A binder for this site on a bacterial Rieske domain-containing protein faces a mixed surface. Phenylalanine, leucine and isoleucine side chains lie beside a serine and a lysine, bordered by largely polar loops. The chemical problem is to cover the greasy parts without leaving polar groups buried and unpaired.

The target sequence is: MKFLCDINALQNDSVVCAIGFSKNAKQYIVISQGKRIFVYRNRCPHLNKTLNPQDQQLLDLHNNFIFCANHSALFTIDQGLCIKGPCTGQYLQKVASKVVGQQLLIDS

The starting binder is a nanobody: QVQLQESGGGLVQAGGSLRLSCAASGSTSGIILMDWDRQAPGKQRELVATIWSNGRIFYADSVKGRFTISRDNAKNTVYLQMNSLKPEDTAVYYCNAFVQLSPRDYYEYWGQGTQVTVSS

The predicted pose of the binder on its target:
Amino acid sequence: MKFLCDINALQNDSVVCAIGFSKNAKQYIVISQGKRIFVYRNRCPHLNKTLNPQDQQLLDLHNNFIFCANHSALFTIDQGLCIKGPCTGQYLQKVASKVVGQQLLIDS
Amino acid sequence: QVQLQESGGGLVQAGGSLRLSCAASGSTSGIILMDWDRQAPGKQRELVATIWSNGRIFYADSVKGRFTISRDNAKNTVYLQMNSLKPEDTAVYYCNAFVQLSPRDYYEYWGQGTQVTVSS
């Protein structure tokens, strides 16, 4: 497993932007909701593109969905299930994660 | 149930303007966002603009700076102001509403579409 971020960057009901191998690359989406952490690859199953190519906000604050700016798709936070748009019924790729001390680690 | 009715489409010369309207009726209190999508013949439907119930707005890159989405809450109507129209904007424009009634109870509604034709 590799280090992704410090959990102190994750506040209640917050989204931490994905971390990539370059300043402009975002590979992962990290969502903190209540005491749960959800990690997905930042890749739309329909277009194989990042969900937020212009750094758009990924999380709708009212309804707790993950938003894909490419085609207004919505995904459930707890399953990564597409419930609106052309990828309905498909899933974001889950990434296995673990908290060790203050570190969020992922299975890359 | 939500019903959506588009209007304002038509034929316009390149460089011209049109204003599309989408009137929402029925059980509208659960609407969390409304979209304008478009589909040209032989192409996939694409997002044009989104407006969230909290007022947040997103535009496709191809229309940024030329199109403006807005909402009149008193009329439950969403508008698309289309300026500097190009022949590439020729398509059927669809209104879409996404409704959430409970955490796991979601519905998507589409209008019948309105034709926009931009002549060179």

All structures and shifts in binding described here come from computation, not from experiment. Residues are numbered sequentially along each chain, without an antibody numbering scheme, and CDR1, CDR2 and CDR3 are the nanobody's binding loops. Each round changes the baseline, meaning the best binder design so far.

Problem: Round 1 changes Y to F at position 106, in CDR3. What does removing the hydroxyl do?

Solution: The variant is expected to bind about equally well, so the baseline stays. Y106 rests against the target's F65 and I83, and F106 does the same. The ring appears to supply this hydrophobic contact, with little help from the hydroxyl.

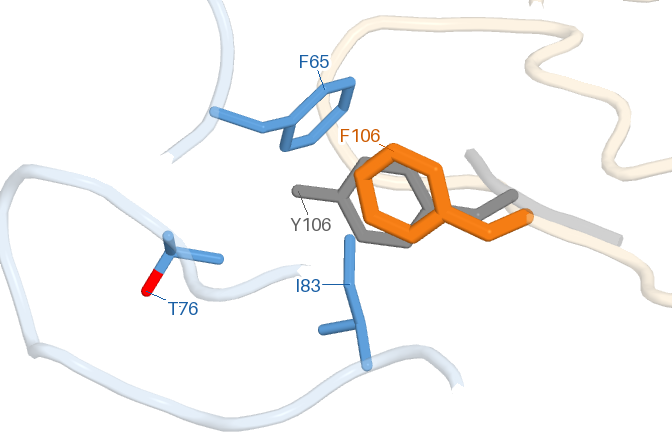
Y to F at position 106, with the old side chain in gray, the new one in orange, and target residues F65, T76 and I83 in blue. Only one of the repeated predictions is pictured each time, with dashes for its possible hydrogen bonds; a bond that most other predictions lack is treated as absent in the text.

Problem: What happens with Y to R at position 106, which trades the ring for a flexible, positive side chain?

Solution: Predicted binding is essentially unchanged, and Y106 is kept. R106 loses the target's F65 but still lies against its I83, plausibly through the hydrocarbon stretch of the arginine. An aromatic ring seems optional here.

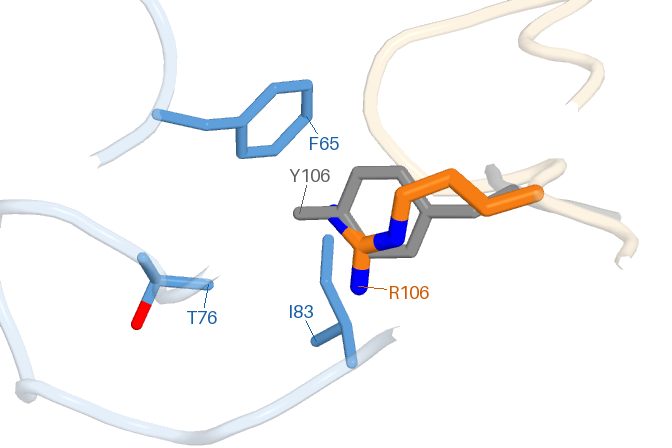
Y to R at position 106, beside target residues F65, T76 and I83.

Problem: Round 3 pairs F to W at position 58, in CDR2, with F to Y at position 98, in CDR3. How do larger aromatics fare?

Solution: This design is expected to be a far weaker binder and is dropped. In the baseline, F58 meets the target's Q56 and F67, while F98 covers its L74, I83 and K84. The variant cannot be placed reliably on the target, so its contacts are unknown. Crowding by the tryptophan or burial of the tyrosine hydroxyl could be responsible, but the round does not separate them.

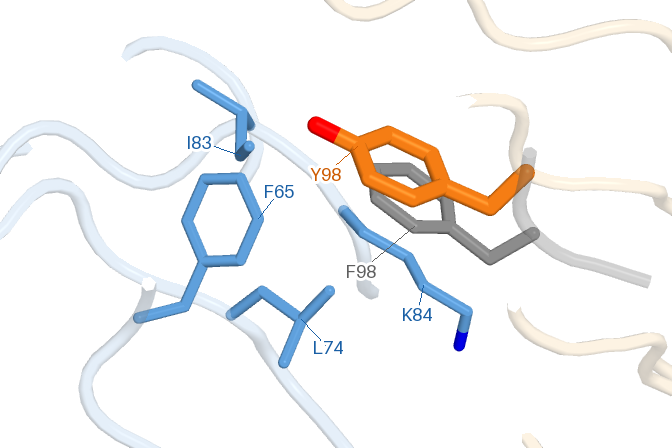
F to Y at position 98, with target residues F65, L74, I83 and K84.

Problem: What follows from D to H at position 35, in CDR1, together with Y to L at position 106?

Solution: A much weaker binder is expected, and neither change is kept. D35 forms a hydrogen bond with the target's S72 and a salt bridge with its K84, whereas the variant yields no trustworthy bound structure. Histidine, usually neutral, would be a poor substitute in that charge pair. Since position 106 tolerates F and R, suspicion falls on H35, although L106 is not tested alone.

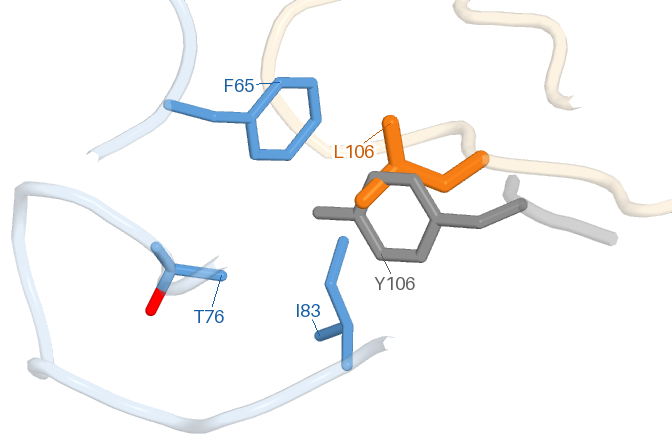
Y to L at position 106, near target residues F65, T76 and I83.

Problem: Round 5 combines T to S at position 50, in CDR2, with F to V at position 98. What is the effect of smaller side chains?

Solution: The pair is expected to make a far weaker binder, leaving the baseline in place. T50 only grazes the target's F67 and S72, while F98 sits against its L74, I83 and K84. No dependable arrangement emerges for the variant. Valine may be too short to cover that patch, though a cost from S50 cannot be excluded.

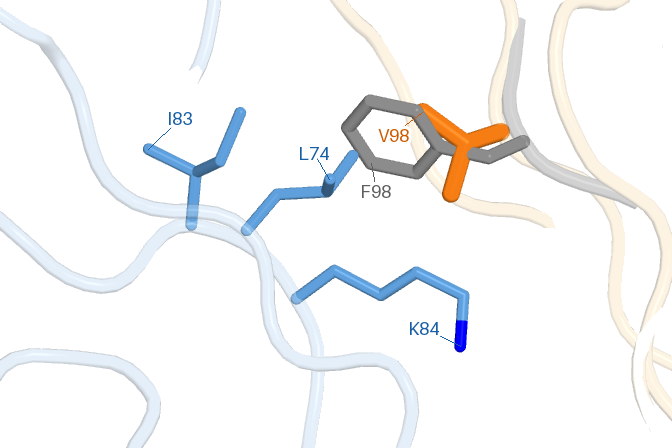
F to V at position 98, with target residues L74, I83 and K84.

Problem: How does the design respond to R to W at position 56, in CDR2?

Solution: It is expected to be neither a stronger nor a weaker binder, and R56 stays. The arginine hydrogen-bonds to the target's Q57 and leans on its L61. Tryptophan keeps only the leucine contact, and the binder's Q100 also loses touch with the target's F65. These losses are either minor or offset by the broad ring.

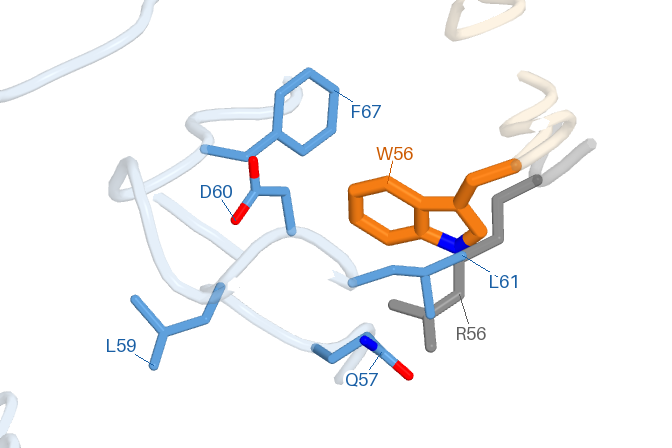
R to W at position 56, among target residues Q57, L59, D60, L61 and F67.

Problem: What about R to K at position 56, which preserves the positive charge?

Solution: Expected binding is again about level, so the baseline holds. K56 gives up the target's Q57 and L61 and merely brushes its Q56. The binder's D61 and K64 lose their hydrogen bonds to the target's Q54, while the binder's Q100 gains packing and a hydrogen bond with the target's N64. These polar contacts appear exchangeable at little cost.

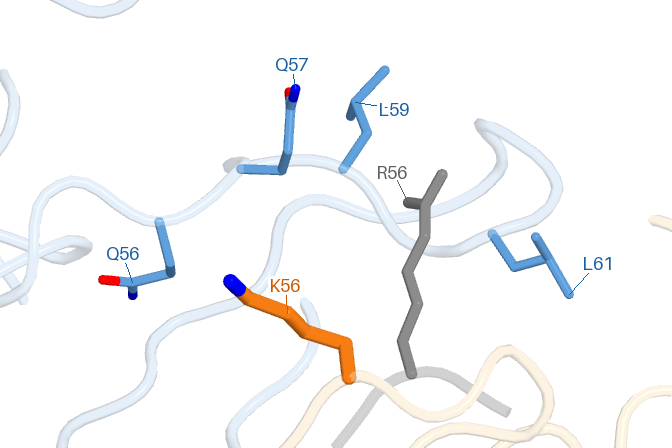
R to K at position 56, with target residues Q56, Q57, L59 and L61.

Problem: Round 8 changes F to T at position 58. How does a small, branched, polar residue do here?

Solution: The result is expected to be a much weaker binder and is set aside. Threonine lacks the ring that lies against the target's Q56 and F67, and no convincing complex is modelled. The loss traces to this position, probably because the shorter side chain leaves that surface uncovered.

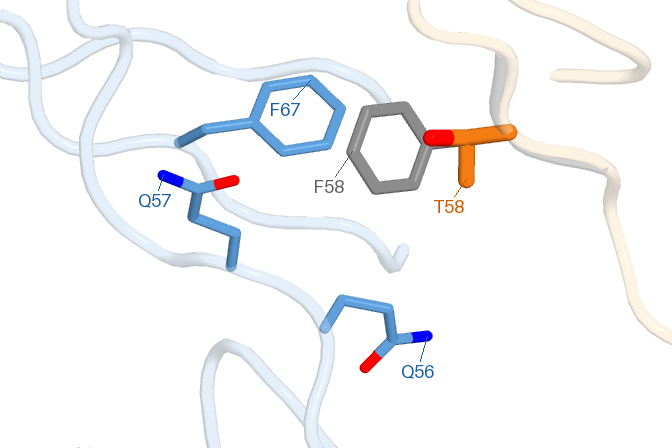
F to T at position 58, with the variant laid onto the earlier design's pose beside target residues Q56, Q57 and F67.

Problem: What comes of N to G at position 54, in CDR2, plus Y to R at position 107, in CDR3?

Solution: A stronger binder is expected, and both changes enter the baseline. N54 makes glancing contact with the target's H62, as G54 does with its L61, and position 107 has no lasting contact before or after. Elsewhere, the binder's R56 gains packing against the target's Q57, and the binder's Q100 leaves the target's F65. The contacts do not clearly explain the gain or show which change produces it.

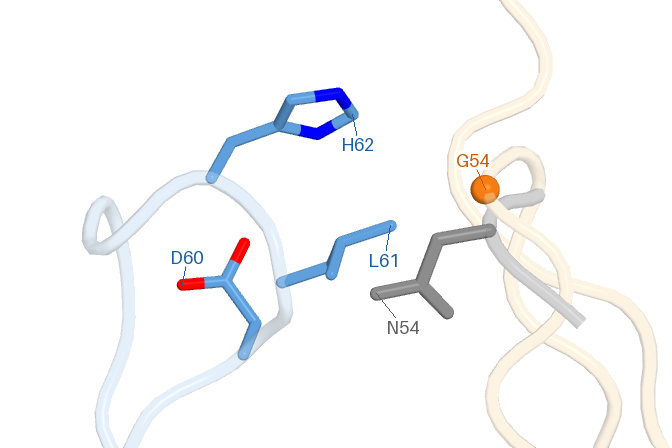
N to G at position 54, near target residues D60, L61 and H62.

Problem: Round 10 changes F to N at position 58. What does an amide do in place of the ring?

Solution: The variant is expected to be a far weaker binder, so F58 remains. In this baseline the ring touches the target's Q54, Q56, F67 and A69. With asparagine, the binder's placement becomes uncertain, suggesting that in these surroundings the amide cannot make up for the lost packing.

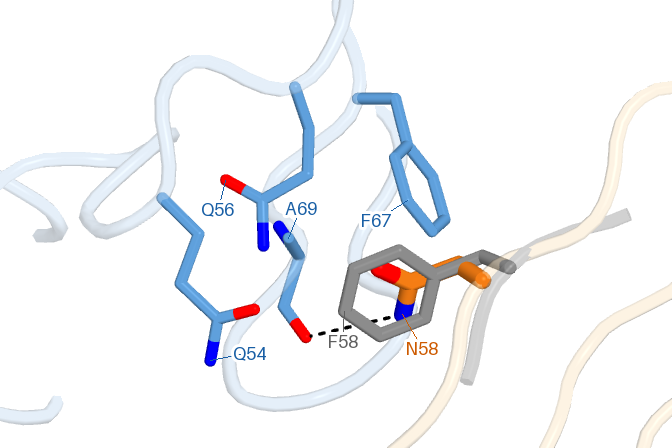
F to N at position 58, with target residues Q54, Q56, F67 and A69.

Problem: What if F to N at position 58 comes with T to I at position 28, in CDR1?

Solution: Once more a much weaker binder is expected, and both changes are discarded. T28 has no persistent contact with the target, and the variant has no reliable bound position. Whatever I28 does, it does not compensate for replacing F58.

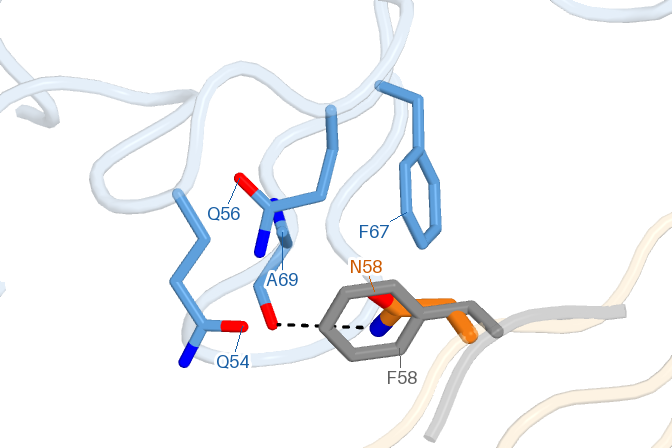
F to N at position 58, shown against target residues Q54, Q56, F67 and A69.

Problem: What if F to N at position 58 comes with W to L at position 52, in CDR2?

Solution: This pair is expected to give a stronger binder and becomes the baseline. L52 retains the tryptophan's contacts with the target's D60 and F67. N58 lets go of the target's Q54 and Q56, still meets its F67 and A69, and adds hydrogen bonds to its A69 backbone and S72.

Nearby contacts shift too. The target's S72 now packs and hydrogen-bonds with the binder's T50, losing its bond to the binder's D35, and the binder's R56 settles against the target's F67. Hydrogen bonds from the binder's R45 backbone to the target's H71, and from R56 to the target's L59 backbone, disappear. Since N58 fares badly alongside W52, the smaller leucine may let the amide reach its partners. L52 is not tested alone, so how much N58 adds is unknown.

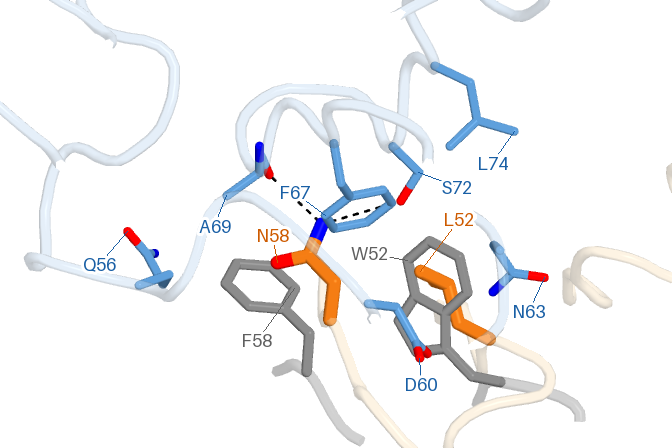
F to N at position 58 and W to L at position 52, with target residues including D60, F67, A69 and S72.

Problem: Round 13 changes I to V at position 32, in CDR1, and L to M at position 52. How do these hydrophobic swaps fare?

Solution: The design is expected to be a weaker binder and is not kept. I32 touches the target's N63 and F65, but V32 reaches only F65, while M52 preserves the contacts with the target's D60 and F67. The target's K84 loses packing from the binder's L33 and gains a hydrogen bond from the binder's N96. Thinner CDR1 packing may explain the decline, though methionine's flexibility could also contribute.

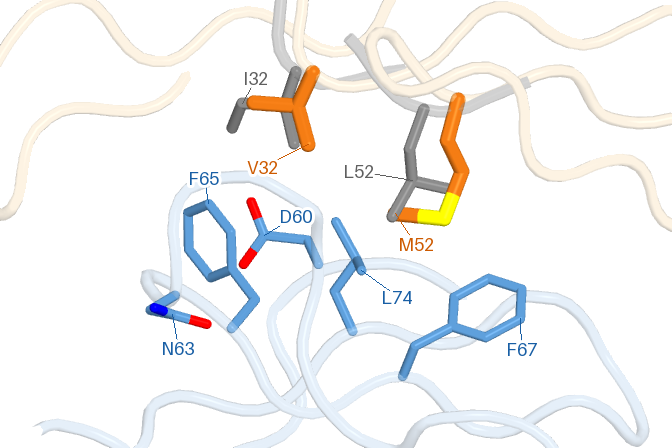
L to M at position 52 and I to V at position 32, with target residues D60, N63, F65, F67 and L74.

Problem: What does I to L at position 31, in CDR1, do by moving a methyl branch?

Solution: It is expected to yield a stronger binder, and L31 is carried forward. I31 has no consistent target contact, and L31 just skims the target's N63. The binder's N96 gains a hydrogen bond to the target's K84, but that bond also appears in round 13, so it is a doubtful explanation. A subtle effect on loop shape is possible.

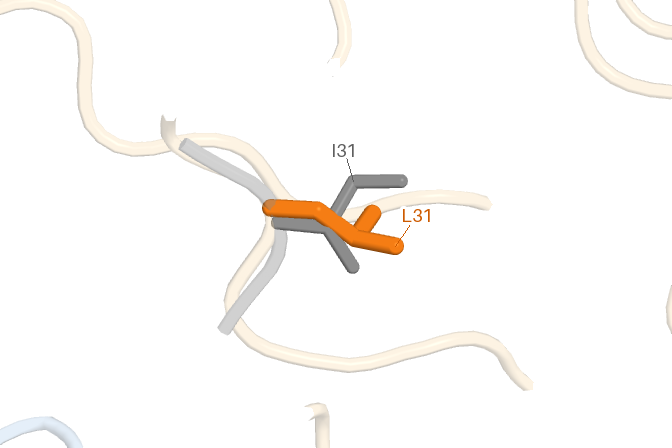
I to L at position 31, with no target residue close enough to be drawn.

Problem: Round 15 joins I to T at position 57, in CDR2, with R to G at position 104, in CDR3. What results?

Solution: A binder of similar strength is expected, so the baseline stands. Neither residue at position 57 steadily engages the target. G104 loses the arginine's salt bridge to the target's D78, and the bond between the binder's N96 and the target's K84 also goes. Neither interaction seems essential, perhaps because water satisfies these groups about as well.

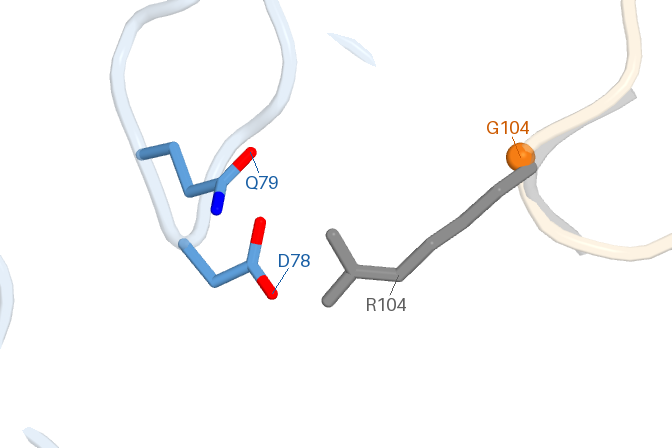
R to G at position 104, beside target residues D78 and Q79.

Problem: How does CDR1 take L to F at position 31 together with L to F at position 33?

Solution: The variant is expected to be a far weaker binder, and both leucines stay. L31 is only lightly in touch with the target's N63, whereas L33 fits against its L74 and K84. The new complex is too uncertain to read. A rigid ring at position 33 may overfill that space, but F31 could also disturb the loop.

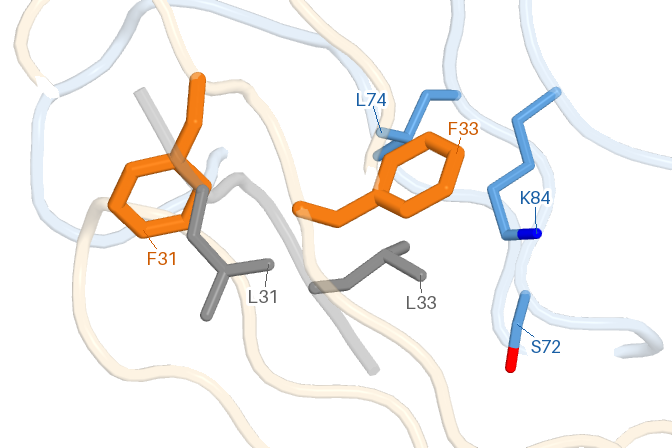
L to F at positions 33 and 31, with target residues S72, L74 and K84.

The best design overall comes from round 14 and carries L31, L52, G54, N58 and R107. It is expected to be a far stronger binder than the start, with moderate confidence in its modelled interface.

Its sequence is: QVQLQESGGGLVQAGGSLRLSCAASGSTSGLILMDWDRQAPGKQRELVATILSGGRINYADSVKGRFTISRDNAKNTVYLQMNSLKPEDTAVYYCNAFVQLSPRDYREYWGQGTQVTVSS

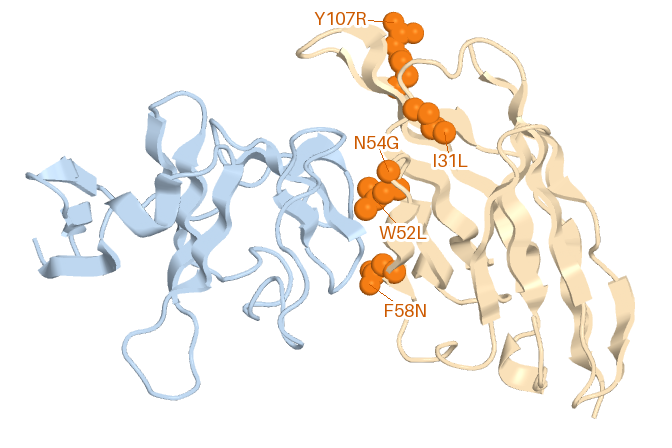
The whole final complex, with the target in pale blue, the binder in pale orange, and side chains that differ from the start as orange spheres.

The predictions favor closely fitted hydrophobic side chains with polar partners alongside. The binder's L33 and F98 cover the target's L74 and K84, with F98 also reaching its I83, while the acidic binder residues D35 and E108 pair with that lysine's charge. The binder's I32 covers the target's N63 and F65. Around the target's F67, A69 and S72, the favored binder combination is a compact hydrophobic L52 with hydrogen-bonding T50 and N58. L31 and the G54 and R107 pair are also favored, for unclear reasons, while binder positions 56, 57 and 104 show room for variation, and 106 accepts F or R.

The predictions argue against a small polar residue at position 58 while W52 remains. They also suggest caution about resizing I32, L33 or F98, or removing the charge of D35, although each of those warnings rests on paired changes.